A phenylalanine lies at the heart of this site on holo-[acyl-carrier-protein] synthase from Bacilli, with other hydrophobic residues beside it and arginines and lysines around the edge. The binder is a 94-residue helical miniprotein.

Target sequence: MIKGIGIDIIELSRVREIIARQSKFVERILTINEKSKFETLTEARKVEFLAGRFAAKEAFSKAMGTGIGKELSFLDIEIGTDGFGKPFIVKPGIQAHLSISHSREYAVAQVIIEE

Starting binder: DEEDDLDEMLEEIENADMNSEEFEDEVDDLVIIMFFSFYEKQPNSDNSDTHSKFMDKMVEVWDLLDEVVDEGDEEVFKKLIKALKEMLDIVKNQ

Structure prediction before any mutation:
Amino acid sequence: MIKGIGIDIIELSRVREIIARQSKFVERILTINEKSKFETLTEARKVEFLAGRFAAKEAFSKAMGTGIGKELSFLDIEIGTDGFGKPFIVKPGIQAHLSISHSREYAVAQVIIEE
Amino acid sequence: DEEDDLDEMLEEIENADMNSEEFEDEVDDLVIIMFFSFYEKQPNSDNSDTHSKFMDKMVEVWDLLDEVVDEGDEEVFKKLIKALKEMLDIVKNQ
Repeated sequence: MIKGIGIDIIELSRVREIIARQSKFVERILTINEKSKFETLTEARKVEFLAGRFAAKEAFSKAMGTGIGKELSFLDIEIGTDGFGKPFIVKPGIQAHLSISHSREYAVAQVIIEE
Repeated sequence: DEEDDLDEMLEEIENADMNSEEFEDEVDDLVIIMFFSFYEKQPNSDNSDTHSKFMDKMVEVWDLLDEVVDEGDEEVFKKLIKALKEMLDIVKNQ
């Protein structure tokens, strides 16, 4: 049974600006494991990665029905990649389905939570 | 609506235990959401004074937050809350 659905979209240009101006931004959105992967990427890929992860975490919070806040922080959500490179929700450990897509200008993420 | 959510987050932080394990994350989450809310409302311009003021206040907030986390000083906590309120005013009154 589907418990919740969330979707989010973000402009890559906004993400590019914040990465360039405020390095602490990355540390406050990405978990340690996510940051480790982020640091291996080219500059263009870093923007896509952070935007995708931000959109995914927003979409997850919407699917949970809580939004980001007291009950659910950005750092409470971790996204990994499987052996095929497909992104998935590592924590929290609930039945969640994630898809992330991007174009030159946008990143979009959708989350479906089952129970 | 979105501004009401920001008001609620700030109120929760103002009433929070600054020594709790969750405090730093709660403040960070509010700052991140205020940042994206600010850029949603700003035309892609032009209003460089307001943009600079917002970014400067964000840096101030994160510096104060680091100090609260390290020391747990109630006077620094009050300064942090004041700075967060100033950030939110910039978001609301642009």

All structures and outcomes here come from computation, and none from measurement.

That phenylalanine is the target's F25, which forms a hydrophobic patch with I10, I18, I29, F54 and F74. The binder starts with I32, F35 and F36 from helix 2 against this patch, while helix 3 runs past the target's R21, Q22 and K24. Every replacement is made in the binder, and each variant is compared with the template, meaning the best design so far.

## Variant 1: E26M and E40Q

The E26M and E40Q replacements are predicted to leave affinity about where it is. Both lie on the fringe of helix 2. Position 26 gives up a glancing contact with the target's K70, and Q40 only grazes the target's I9, so little seems to be at stake. The template stays.

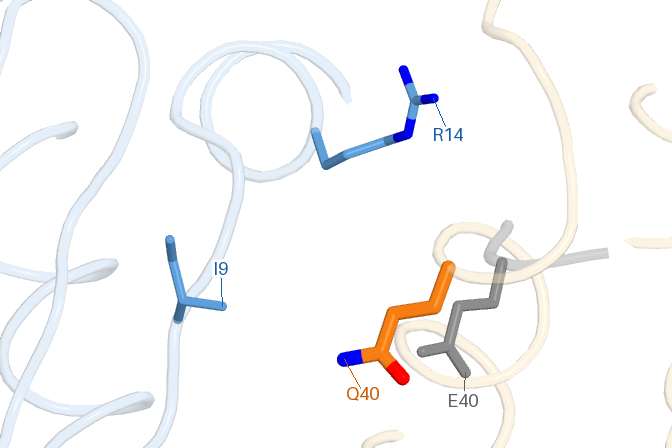
E40Q near the target's I9 and R14, with the old side chain in gray, the new one in orange and target residues in blue. Here and below, any dashes link polar atoms that lie close in one sampled model; only those that persist from model to model count as bonds in the text.

## Variant 2: D28Q and M55Y

The D28Q and M55Y variant performs on par with the template in the model. Q28 trades a salt bridge to the target's R28 for a hydrogen bond, while Y55 only brushes the target's R21, against which methionine packs. Small contact gains elsewhere may offset these losses. Neither replacement is kept.

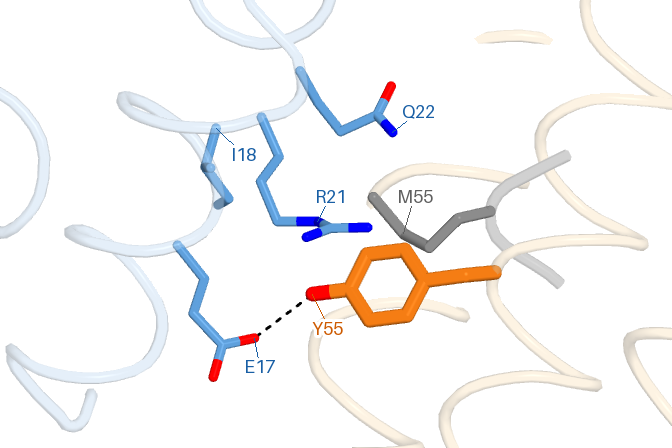
M55Y beside the target's E17, I18, R21 and Q22.

## Variant 3: F35Y

With F35Y, the predicted association is favored over the template. The ring still rests on the target's I18 and F25, but now also lies against R14 and hydrogen-bonds to its backbone. Tyrosine probably suits this border of the patch because it adds a polar anchor while preserving the hydrophobic contact. This becomes the template.

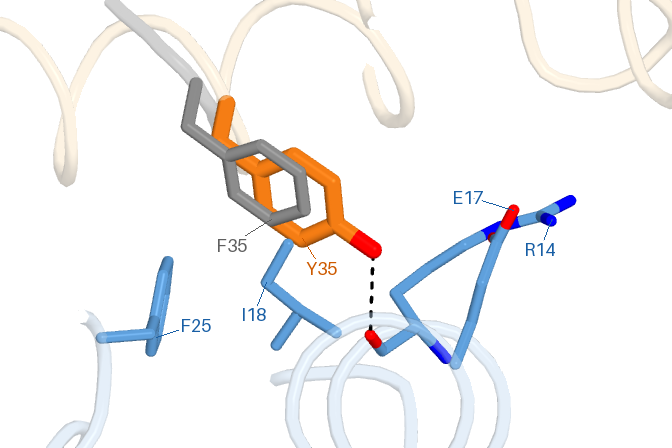
F35Y with the target's R14, E17, I18 and F25.

## Variant 4: Y39M

For Y39M, the computed verdict is inconsequential. Methionine lies against the target's R14 just as tyrosine does, which suggests that this contact needs no ring. The template keeps Y39.

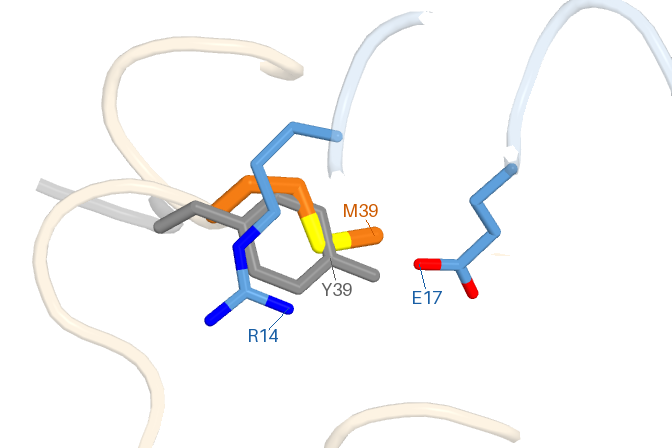
Y39M next to the target's R14 and E17.

## Variant 5: D28P and D29E

After D28P and D29E, the binder is expected to lose affinity. P28 cannot form the salt bridge to the target's R28, and proline tends to distort a helix. The longer E29 gains a hydrogen bond to the backbone of the target's F74, but loses the one to S73 and the packing on I68 and F74. Either replacement could be responsible, and both are dropped.

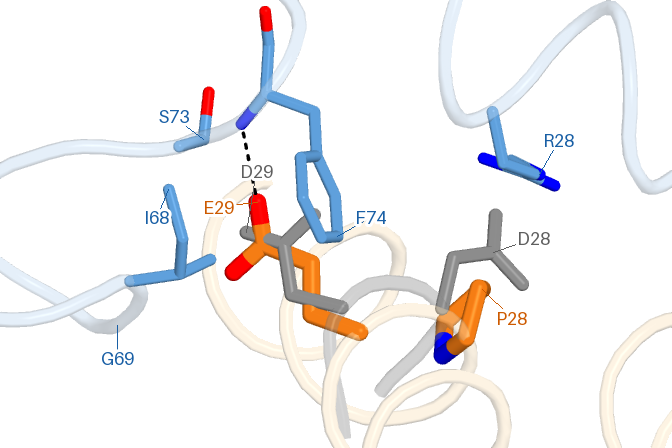
D28P and D29E facing the target's R28, I68, S73 and F74.

## Variant 6: I32V, Y39M, V59D and W62M

Together, I32V, Y39M, V59D and W62M boost predicted affinity. On helix 3, D59 turns a marginal position into a salt bridge with the target's R21, and M62 covers the target's Q22, K24 and F25 as tryptophan does. The smaller V32 retains only the target's F25 and I29, and M39 stays on R14.

The salt bridge is an attractive explanation, but the pose also shifts, so no single replacement can take the credit. All four enter the template.

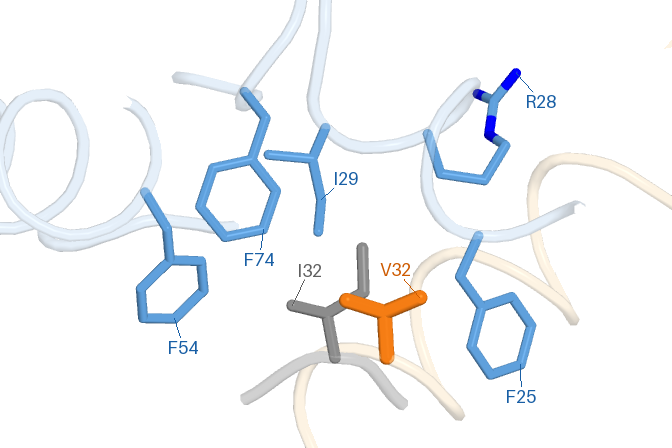
I32V among the target's F25, R28, I29, F54 and F74.

## Variant 7: D25Y, V32A, F36P and D59K

The D25Y, V32A, F36P and D59K variant performs far worse than the template in the model. It finds no reliable placement on the target, so its new contacts are unknown. The replacements remove acids paired with the target's R28 and R21, shrink two side chains on the hydrophobic patch and put proline into helix 2. Any of these could contribute, and none is kept.

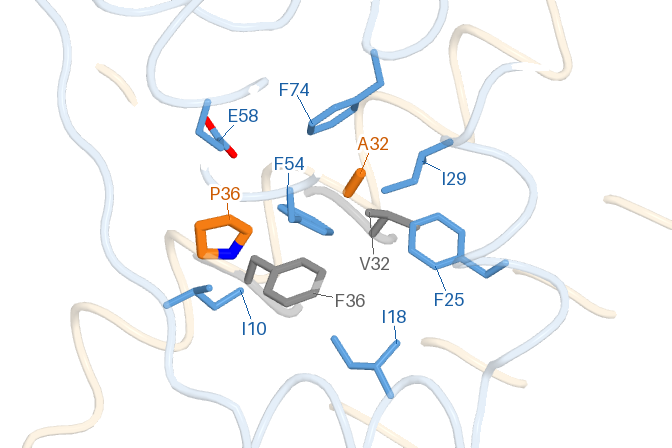
V32A and F36P with the target's I10, F25, I29, F54 and F74.

## Variant 8: I33L and H51K

For the binder carrying I33L and H51K, association is computed to be favored over the template. L33 reaches the target's F74 as well as I68. K51 turns a hydrogen bond with the target's E17 into a salt bridge, though it also approaches the positive R14. The binder's D29 regains its contacts with the target's I68 and S73. Better packing and charge pairing may both help, and the pair joins the template.

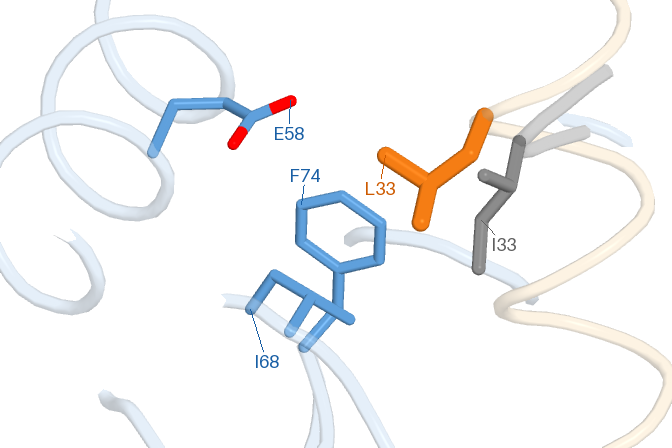
I33L beside the target's E58, I68 and F74.

## Variant 9: Q42P

Q42P is judged detrimental to predicted binding. The backbone of Q42, in the loop after helix 2, hydrogen-bonds to the target's R14. Proline loses that bond, and the binder's N44 loses its own to R14, perhaps because the loop can no longer take the same shape. Q42 stays.

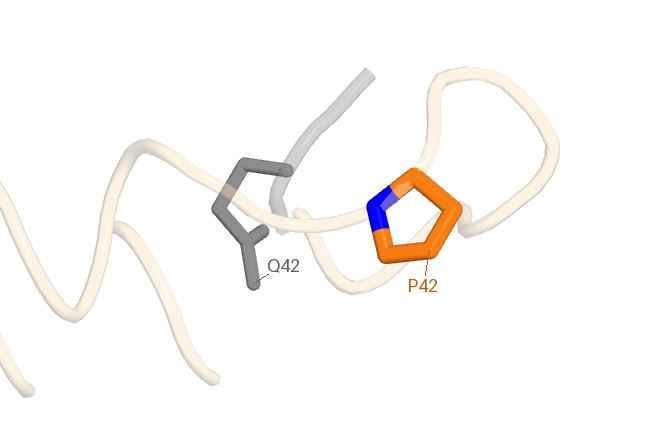
Q42P, with the old binder laid onto the new pose and no target residue close enough to draw.

## Variant 10: F36S and D59W

After F36S and D59W, the binder shows a large loss in modelled affinity. F36 spans the target's I10, R14, V15, F25 and F54, whereas the small, polar serine contacts E58 and F74 in a shifted pose. W59 lies against the target's E17, R21 and Q22 but cannot make the salt bridge. Both losses look costly, although this variant cannot separate them. The template is unchanged.

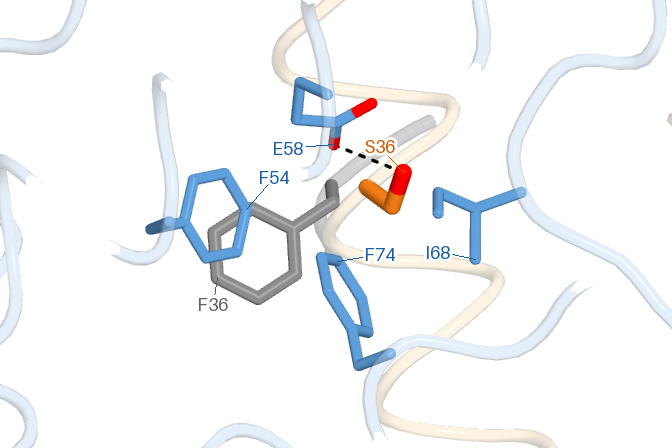
F36S near the target's F54, E58, I68 and F74, with the old binder laid onto the new pose.

## Variant 11: D59W

D59W alone severely compromises predicted affinity. Tryptophan rests on the target's Q22, giving up the hydrogen bond to it and the salt bridge to R21. The binder's M55 and D56 lose R21 too, suggesting that a bulky neutral ring disrupts this whole polar cluster. It also means the previous result cannot be pinned on F36S. D59 stays.

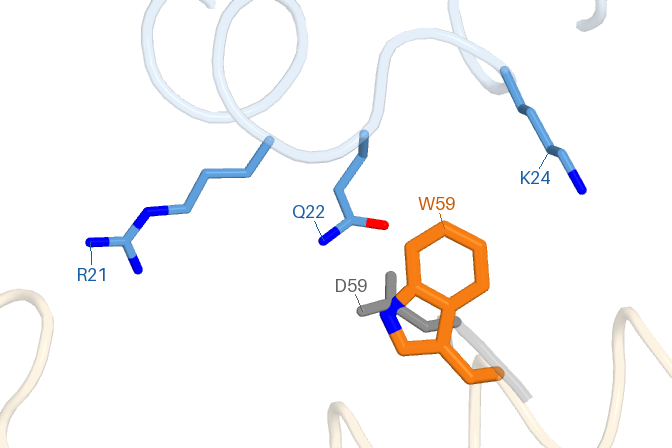
D59W with the target's R21, Q22 and K24.

## Variant 12: D28Y and M55Y

Against the target, the D28Y and M55Y variant is predicted to match the template. Y28 touches the target's R28 without a salt bridge, but the binder's D25 picks one up, so neighboring acids may substitute for each other. Y55 keeps the target's R21 and adds a hydrogen bond to E17, while the binder's D56 loses its salt bridge to R21. Neither replacement is carried forward.

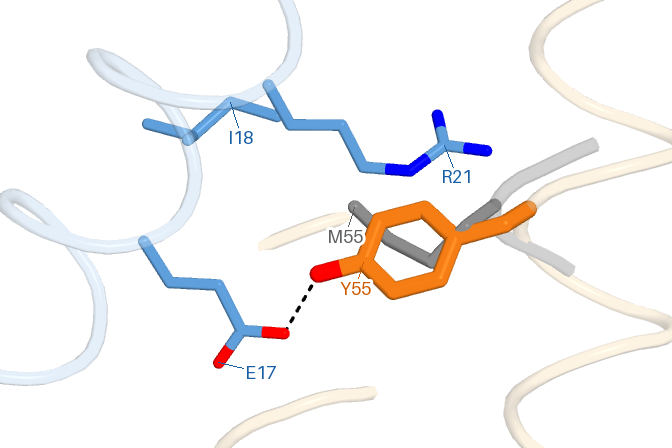
M55Y against the target's E17, I18 and R21.

## Variant 13: L33M, M58S and D59Y

With L33M, M58S and D59Y, the modelled association is strongly disfavored. M33 exchanges the target's I68 for E58, and S58 gives up methionine's packing on the target's I18 and F25. Y59 loses the salt bridge to the target's R21. That echoes D59W and might be enough by itself, so the cost of the other two is uncertain. All are dropped.

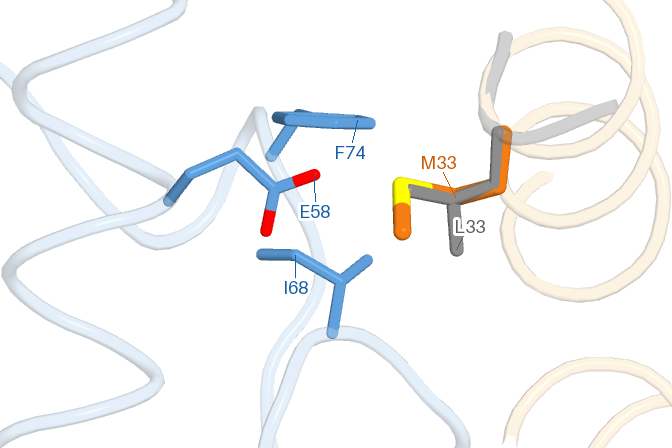
L33M near the target's E58, I68 and F74.

## Variant 14: E26M, D28E, Y35I and M62L

The computed verdict on E26M, D28E, Y35I and M62L is highly detrimental. M26 has no lasting contact, and E28 preserves the salt bridge to the target's R28. The likelier causes are I35, which cannot hydrogen-bond to the backbone of the target's R14, and L62, which keeps the target's F25 but loses Q22, K24 and R28. The template stands.

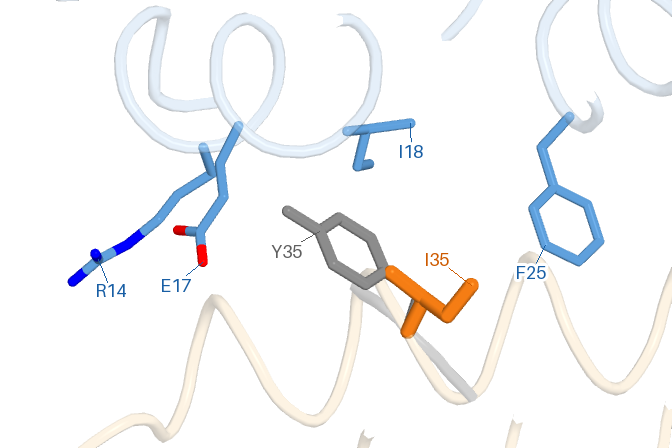
Y35I with the target's R14, E17, I18 and F25.

## Variant 15: E8A, D29A, P43K and G72K

After E8A, D29A, P43K and G72K, the binder is expected to bind less well than the template. Positions 8 and 72 make no lasting contact before or after. A29 still touches the target's F74, but loses the hydrogen bonds to its backbone and to S73. K43 gains a salt bridge to the target's E11 while the loop loses its hydrogen bonds to R14. Either set of lost bonds could explain the decline, and nothing is kept.

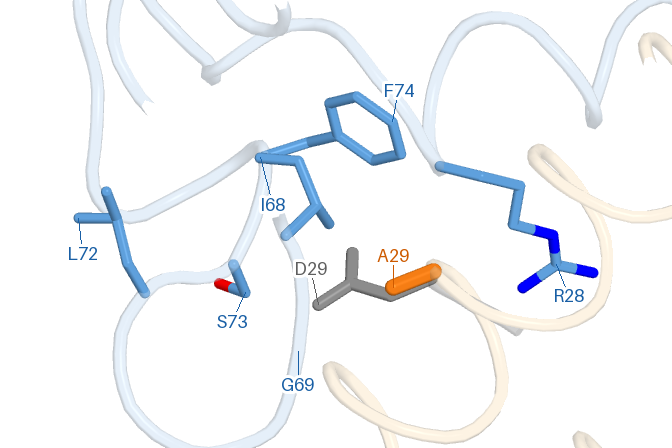
D29A facing the target's I68, G69, S73 and F74.

## Variant 16: E24D, D28N, Y35F and K51E

The E24D, D28N, Y35F and K51E replacements sharply reduce predicted affinity. D24 and N28 both give up salt bridges to the target's R28, though N28 hydrogen-bonds to its backbone. F35 loses the bond to the backbone of the target's R14, and E51 puts a negative charge beside the target's E17. The result agrees with the earlier gain from F35Y, but the blame cannot be divided. The template remains.

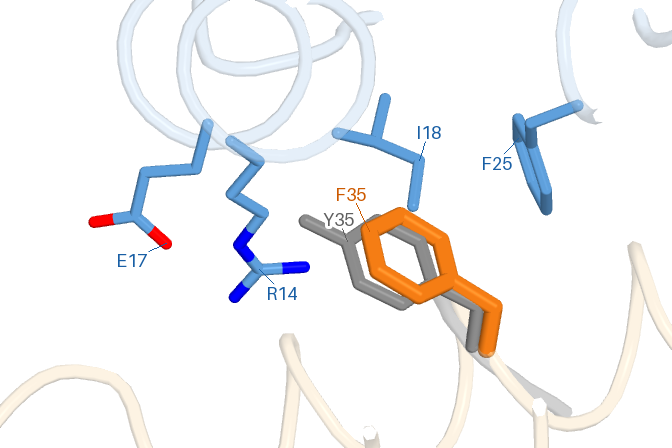
Y35F beside the target's R14, E17, I18 and F25.

## Variant 17: D25T and D66E

The D25T and D66E variant performs better than the template in the model. Position 25 barely reaches the target either way, and E66 keeps the salt bridge to the target's K24 while losing the one to R28. These contacts do not explain the gain. Both replacements pass into the template.

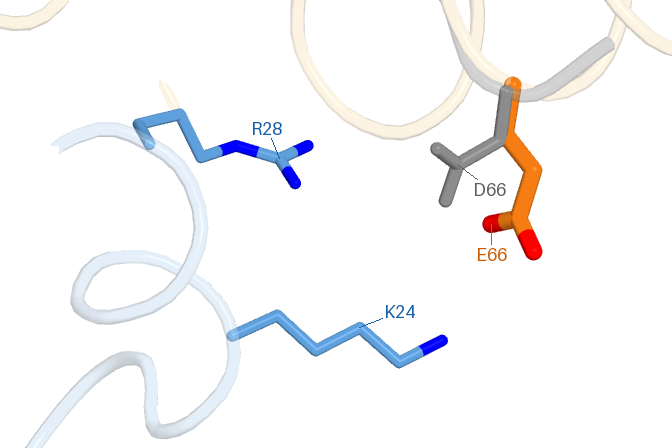
D66E with the target's K24 and R28.

## Variant 18: D28G, E40R and P43K

For the binder carrying D28G, E40R and P43K, the predicted association is favored over the template. G28 gives up the salt bridge to the target's R28, and the binder's E24 takes it over. R40 has no lasting contact, and K43, like the proline before it, only grazes the target's R14. The handover may explain why glycine is tolerated, but the source of the gain is unclear. All three are kept.

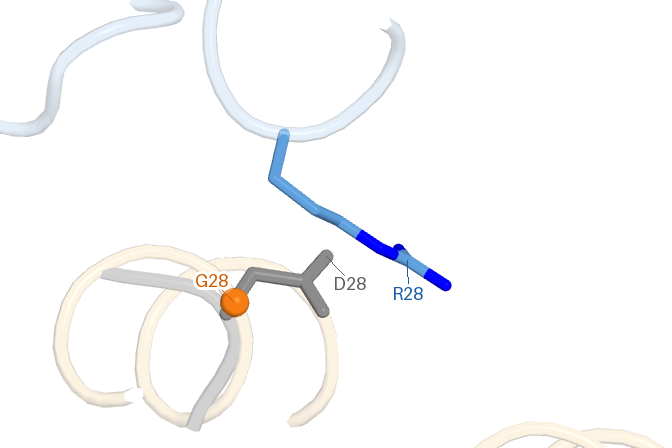
D28G next to the target's R28.

## The resulting binder

Variant 18 is the best design overall, predicted to bind far better than the starting binder and with a confidently modelled interface. It carries D25T, D28G, I32V, I33L, F35Y, Y39M, E40R, P43K, H51K, V59D, W62M and D66E.

Final sequence: DEEDDLDEMLEEIENADMNSEEFETEVGDLVVLMYFSFMRKQKNSDNSDTKSKFMDKMDEVMDLLEEVVDEGDEEVFKKLIKALKEMLDIVKNQ

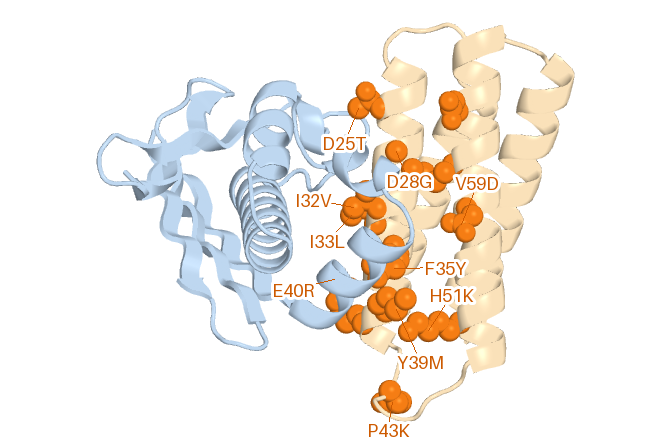
The whole final complex, with the target in pale blue, the binder in pale orange and side chains that differ from the start as orange spheres.

## What the target wants

The predictions favor a hydrophobic center, with the binder's V32, L33, F36 and M58 covering the target's patch around F25, F54 and F74. At its border they favor tyrosine at binder position 35, which both packs and hydrogen-bonds to the backbone of the target's R14. Tyrosine and methionine do about equally well at 39.

Around the rim, they favor mostly acidic binder residues: D59 and D56 for the target's R21, E66 for K24, E24 for R28, and D29 for S73 and the backbone of F74. The binder's K51, facing the target's E17, is the exception. Position 28 appears permissive, even accepting glycine when a neighboring acid pairs with the target's R28.

The clearest things to avoid are tryptophan at 59 and proline at 42, each predicted to weaken binding on its own. With less certainty, since they appear only in combinations, the predictions also argue against proline in helix 2, small residues at 36 or 58, replacing D29, and an acid at 51.